# Reading a minibinder's interface with a Bdellovibrio KH domain protein

The surface our binder covers is a largely helical face of a KH domain-containing protein from Bdellovibrio, where hydrophobic side chains lie among charged ones.

The target sequence: MSEQEKLDARETGKKILHSILHEMLDHAEKVCVEYSVGDRTTVYKVNCHPQSLGQLIGSKGKNIGGIRAVISAMMARKGIRAIIEIPYVAHNNTRMEFSE

The starting design, a 65-residue minibinder: SPDELDVDMLEGMLEIAEAAYRIAAEAEGTDGEDPSTMAGVFRRFVRILRRRLRRARRKLRRALQ

Here is the predicted structure of the unmutated complex.
């Protein structure tokens, strides 16, 4: 797969991931998806309204776990190792944290 | 084209989500009505992806007319 085809797949993955979250979460206009390309891994970074964070994570992390499973498996079919990070946003004076 | 890639990736994601749903439902012994279970999570993803795929297919069809 060419580097351009991988770039296109990453952009499409971003768009689709955003679309899923936009439909799934309250305050959908606050949903933001970005990605960065490392040596061997594409990292999708997902932000949403703080009040929607619980919806994104789900009970015992099951919503985000399912999102990770589907996105990672689809990107792997395109030859791209992808992970999803959620910056930790607490109410009020939040510091952004990215977890692996 | 961008519309063709959208449909292709949505079809793949739906296939993965449907397989994950069947595996989770069997392992949990449920049909996924409880959204807090893994079967419930994947059942919801299948519903969302089916709706998005229908929209993406309609957009592609209009672009080819």
């Amino acid at each position: 797969m060419s580097e351009q085809e991988k770039l296109d797949a990453r952009e499409t993955g971003k768009k689709i991931l955003h679309s899923i979250l936009h439909e799934m979460l309250d305050h959908a206009e606050k949903v933001c998806v970005e990605y960065s390309v490392g040596d061997r891994t594409t990292v999708y970074k997902v932000n949403c309204h703080p009040q929607s964070l619980g919806q994104l994570i789900g009970s015992k992390g099951k919503n985000i776990g399912g999102i990770r499973a589907v996105i990672s498996a689809m990107m792997a079919r395109k030859g791209i190792r992808a992970i999803i990070e959620i910056p930790y946003v607490a109410h009020n004076n939040t510091r952004m944290e990215f977890s692996e | 084209s961008p519309d063709e890639l959208d449909v292709d990736m949505l079809e793949g994601m739906l296939e993965i989500a449907e397989a994950a749903y069947r595996i989770a439902a069997e392992a949990e012994g449920t049909d996924g009505e409880d959204p807090s279970t893994m079967a419930g999570v994947f059942r919801r993803f299948v519903r969302i992806l089916r709706r998005r795929l229908r929209r993406a297919r309609r957009k592609l069809r209009r672009a080819l007319q």

Every structure and binding effect here is a computational prediction rather than a measurement. Mutations are always in the binder, and each trial is made on, and compared with, the best design so far, the current lead.

## Trial 1: I16V

Binder I16, in helix 1, has no assignable contacts, because the starting design cannot be placed reliably on the target. Is the binder improved by I16V?

It appears not; predicted binding worsens. The variant cannot be placed either, so contacts offer no explanation. The starting design stays.

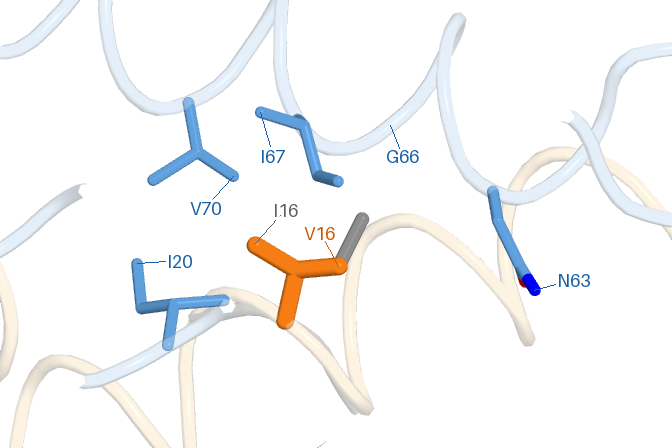
I16V near target I67 and V70, with the old binder laid onto the new pose, the old side chain gray, the new one orange and target residues blue. Dashes in these pictures mark polar contacts in a single prediction; the text counts only contacts that most of the models share.

## Trial 2: D6E

Binder D6, also in helix 1, likewise has no known partner. How would you characterise the effect of D6E?

It is strongly favourable: predicted binding improves greatly, and this becomes the current lead. A credible pose appears, with E6 resting against target I16. Glutamate's extra methylene may supply reach, and it generally suits a helix better than aspartate.

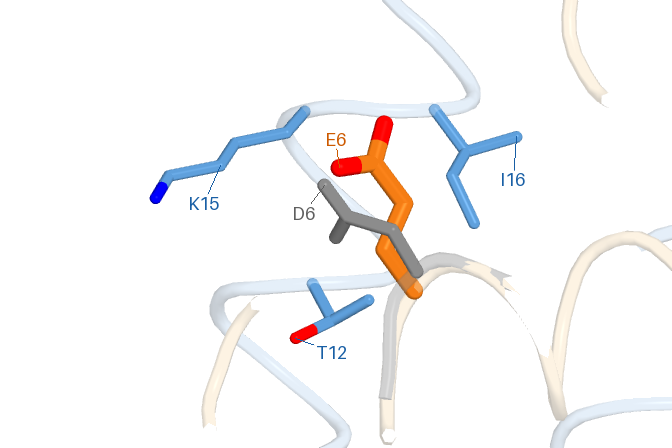
D6E with target T12, K15 and I16.

## Trial 3: E6A

Binder E6 lies against target I16. What happens to predicted affinity with E6A?

It falls, so we keep E6. Alanine only grazes target T12 and I16, and a backbone hydrogen bond between binder S36 and target K62 disappears. Alanine also favours helices, so the longer side chain probably contributes through contact in this design.

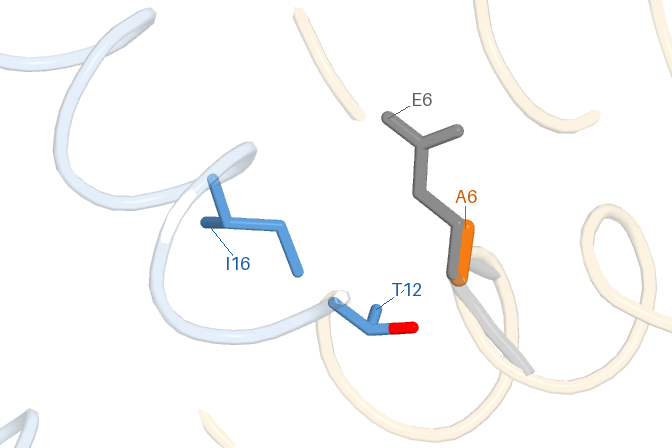
E6A with target T12 and I16.

## Trial 4: L5H + E15Y + F45I

In helix 1, L5 touches target D8 and T12, and E15 forms a salt bridge with target R77. In helix 2, F45 covers target G66 and I67. Is L5H + E15Y + F45I expected to make the binder bind better?

No, it is predicted to bind far worse, and the pose becomes unreliable. Losing a charge pair while reshaping hydrophobic contacts may be too much, but no single mutation can be blamed. None is kept.

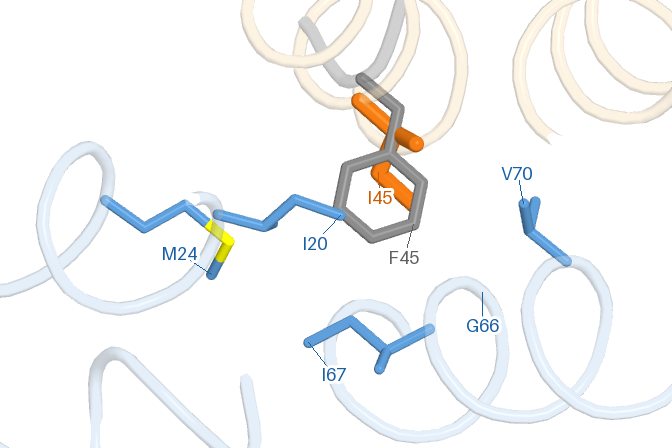
F45I near target G66, I67 and V70, with the variant laid onto the earlier design's pose.

## Trial 5: A17Y

Binder A17, in helix 1, just brushes target V70. We need a binder at least as good as the current lead; does A17Y clear that bar?

No, the prediction falls far short, and A17 stays. No dependable pose remains. Plausibly, a tyrosine ring cannot fit where a methyl group already reaches the target.

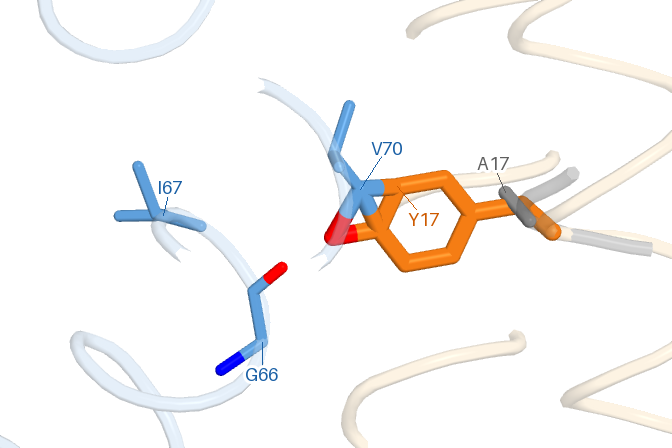
A17Y with target G66, I67 and V70.

## Trial 6: F45L

Binder F45 sits against target G66 and I67. Does F45L improve the binder?

It appears so: predicted binding strengthens, giving a new lead. L45 keeps target I67, and binder I48 gains contact with target M24, although binder S36 loses its hydrogen bond to target K62. A smaller, still hydrophobic side chain may let helix 2 settle more comfortably.

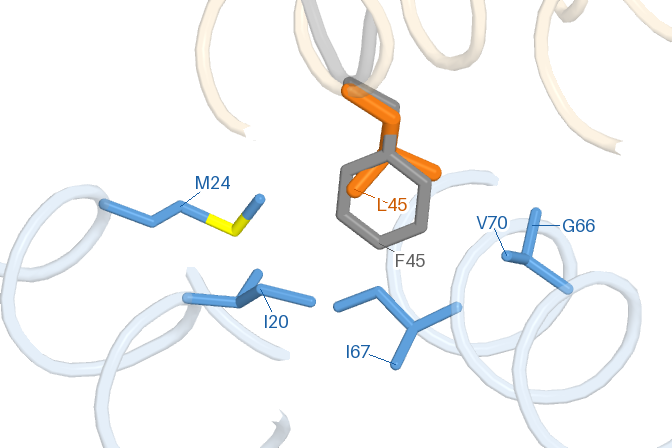
F45L with target I20, M24, G66, I67 and V70.

## Trial 7: D8E

Binder D8, in helix 1, forms a salt bridge with target K78. What is the effect of D8E?

It is neutral: modelled binding is essentially unaltered, and D8 stays. Glutamate makes the same bridge, presumably because the flexible lysine accommodates either length.

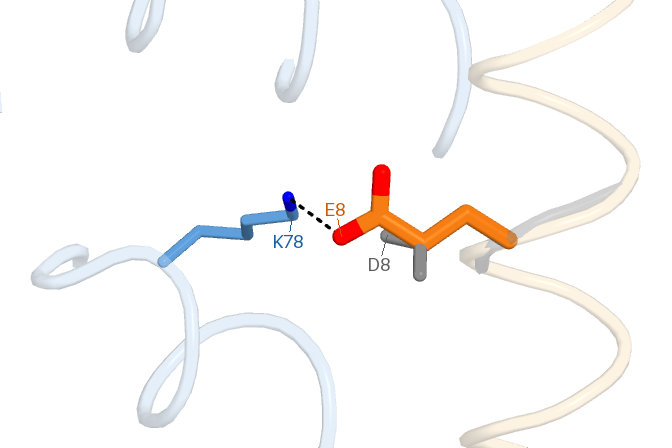
D8E with target K78.

## Trial 8: G12I + R52L + K59R

Binder G12, in helix 1, scarcely reaches target M74 and R77. In helix 2, R52 touches target S19 and pairs with target E23, while K59 sits near the similarly charged target K15. How does predicted affinity respond to G12I + R52L + K59R?

It rises, and all three are carried forward. I12 nestles against target M74 and R77, L52 meets target S19 and I20, and binder R55 takes up a salt bridge to target E23. R59 remains near target K15, while binder M9 and I16 lose target K78 and R77, respectively. Added hydrophobic contact is a plausible cause, though no mutation is isolated.

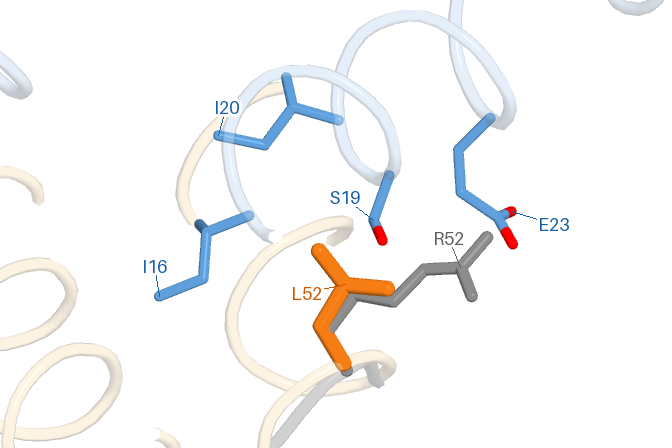
R52L with target I16, S19, I20 and E23.

## Trial 9: D8L

Binder D8 still pairs with target K78. Is D8L predicted to give tighter binding?

No, predicted binding stays about the same, and the lead is unchanged. Leucine only skims target K78 and cannot form a salt bridge. That bridge seems to add little, perhaps because water competes for both charges.

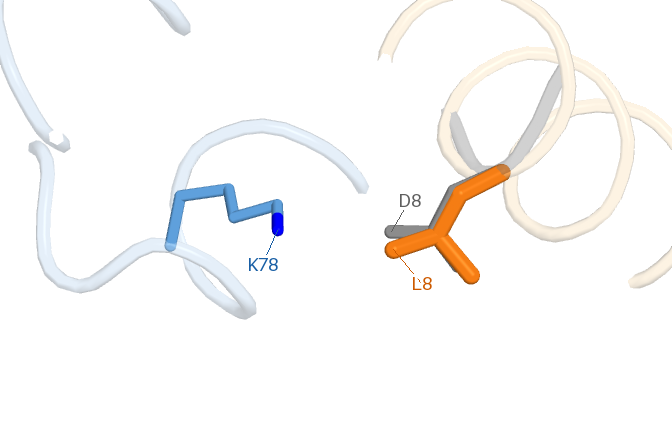
D8L with target K78.

## Trial 10: E6A + E26A + R59K

Binder E6 now touches target T12, K15 and I16, with a salt bridge to K15. E26, in helix 1, has no consistent partner, and R59 lies near target K15. Is E6A + E26A + R59K at least as good as the current lead?

Yes, it matches the lead in prediction, without replacing it. A6 grazes target T12 and I16, while A26 and K59 make no lasting contact. Why does E6A hurt earlier but pass here? The improved interface may depend less on E6, or the accompanying mutations may compensate.

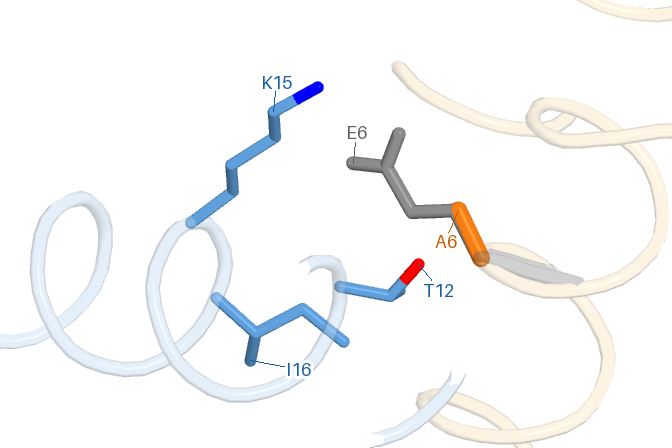
E6A with target T12, K15 and I16.

## Trial 11: I48V

Binder I48, in helix 2, rests on target I20, E23 and M24. Is the binder improved by I48V?

It appears not; the prediction hardly moves, and I48 stays. Valine keeps the same partners. Binder L45 shifts from target I67 to I20 and M24, and the hydrogen bond from binder S36 to target K62 returns. This hydrophobic patch seems to allow some rearrangement.

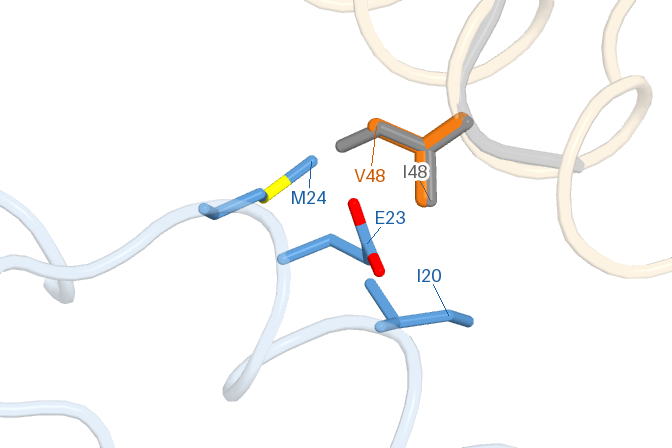
I48V with target I20, E23 and M24.

## Trial 12: I16Q

Binder I16 lies across target V70, A73 and M74. How would you characterise I16Q?

It is neutral for predicted binding, so I16 stays. Glutamine retains only target A73. The contacts do not explain why this loss is tolerated when valine fares worse in the starting design, though the backgrounds differ.

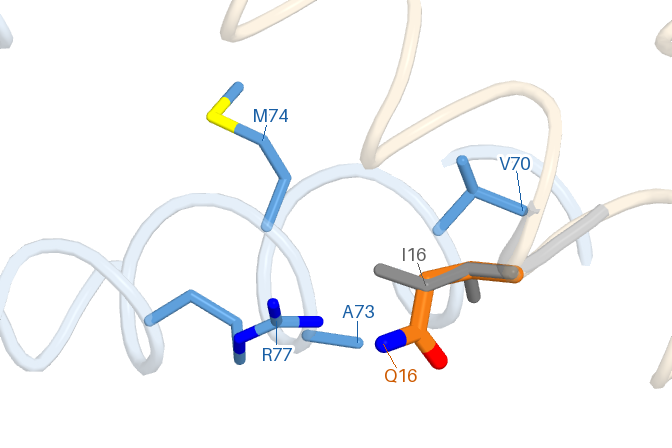
I16Q with target V70, A73, M74 and R77.

## Trial 13: R59H

Binder R59 holds a positive charge near target K15. What does R59H do to predicted affinity?

It holds steady, and R59 stays. Histidine has no persistent target contact. Removing the like-charge pairing brings no gain, suggesting that any repulsion is weak.

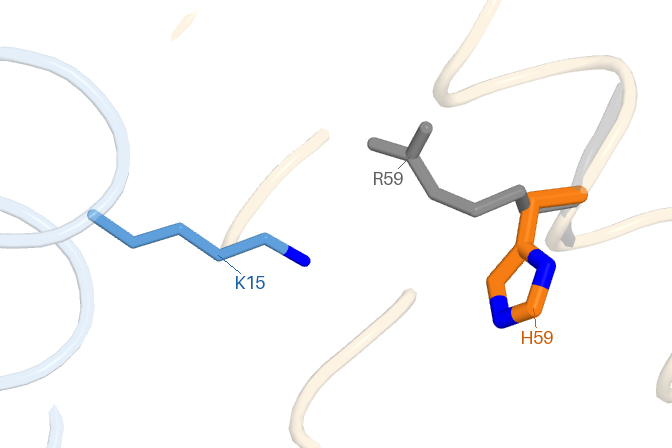
R59H with target K15.

## Trial 14: L10F

Binder L10, in helix 1, leans on target I16. Does L10F strengthen predicted binding?

No, computed binding is about level, and L10 stays. F10 keeps target I16, which binder M9 now also reaches. Binder L52 gains target E23 and binder S36 regains its bond to target K62, while binder E6 and R59 part from target K15. These changes may cancel out.

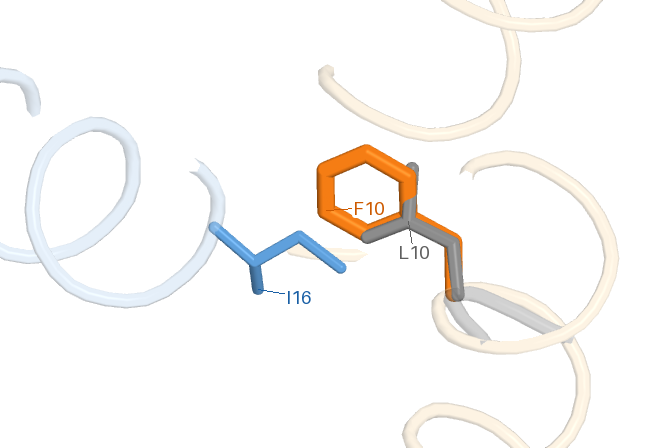
L10F with target I16.

## Trial 15: L5I

Binder L5 touches target D8 and T12. Does L5I meet the standard of the current lead?

Yes, it is predicted to match it, and the lead stands. Isoleucine keeps both partners, so branching seems unimportant here.

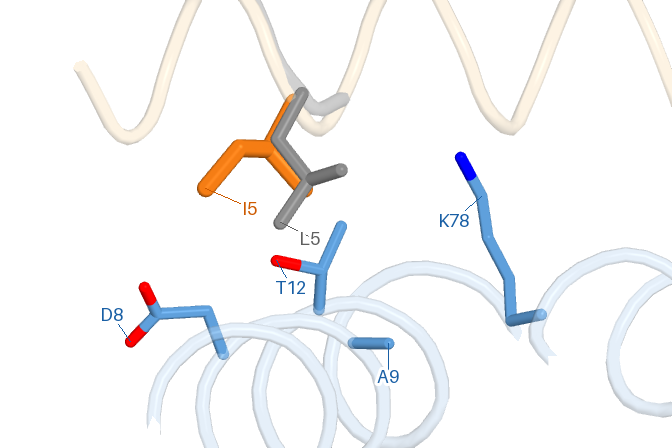
L5I with target D8, A9, T12 and K78.

## Trial 16: M9I

Binder M9, in helix 1, contacts target A9, T12 and M74. Does M9I improve the binder?

It appears not; predicted binding is much the same, and M9 stays. Isoleucine retains those partners and adds target I16. Either hydrophobic side chain apparently fills the space adequately.

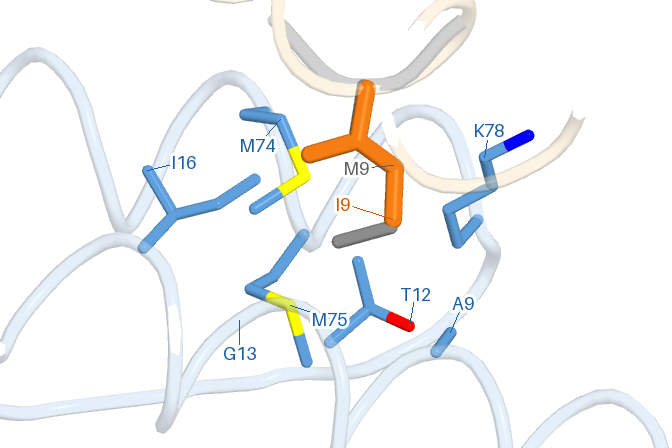
M9I with target A9, T12, I16 and M74.

## Trial 17: M38E + L52Y + R55Q

Along helix 2, M38 rests against target K62, L52 touches target S19 and I20, and R55 pairs with target E23. What is the effect of M38E + L52Y + R55Q?

It is neutral in prediction, and none is kept. Y52 retains leucine's partners and adds hydrogen bonds to target E23 and the backbone of target S19. However, Q55 loses the salt bridge, E38 only brushes target K62, and binder L5 and E6 shed some contacts. The gains may offset the losses.

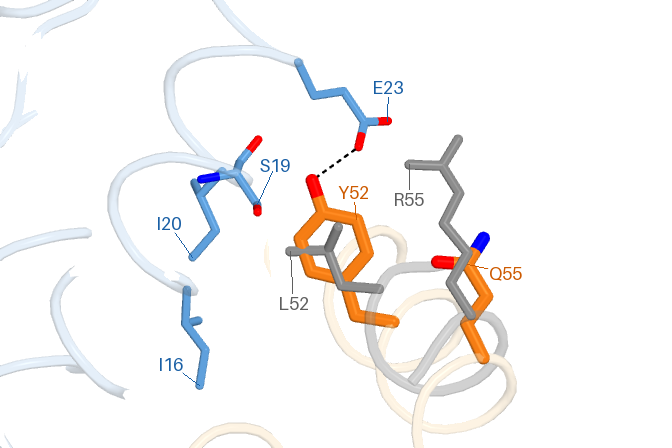
L52Y + R55Q with target I16, S19, I20 and E23.

## What this target wants from a binder

The overall best design comes from trial 8 and carries D6E + G12I + F45L + R52L + K59R. It has a well-defined modelled interface and is predicted to bind far better than the start.

Its sequence: SPDELEVDMLEIMLEIAEAAYRIAAEAEGTDGEDPSTMAGVFRRLVRILRRLLRRARRRLRRALQ

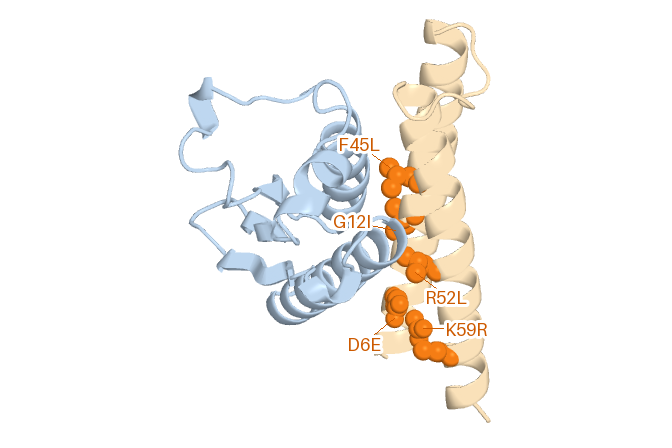
The whole final complex, with the target pale blue, the binder pale orange and side chains that differ from the start as orange spheres.

The predictions favour hydrophobic side chains from both binder helices. In helix 1, M9, L10, I12, M13 and I16 cover the patch around target I16, V70 and M74. In helix 2, F42, L45, I48, L49 and L52 cover target I20, M24, I67 and V70. Similar hydrophobic residues are tolerated at binder positions 5, 9, 10 and 48, while M13, F42 and L49 are untested.

The clearest single preferences are for glutamate over aspartate at binder position 6 and leucine over phenylalanine at 45. Isoleucine at 12 and leucine at 52 are supported only as part of a group. Around this core, binder R51 and R55 pair with target E23, and binder R44 hydrogen-bonds to the backbone of target M24. The charges at binder positions 8 and 59 appear dispensable.

The predictions argue against a bulky ring at binder position 17, against L5H + E15Y + F45I together, and against shortening binder E6 or I16 in the early designs. They also caution against assuming that an extra contact will raise predicted affinity.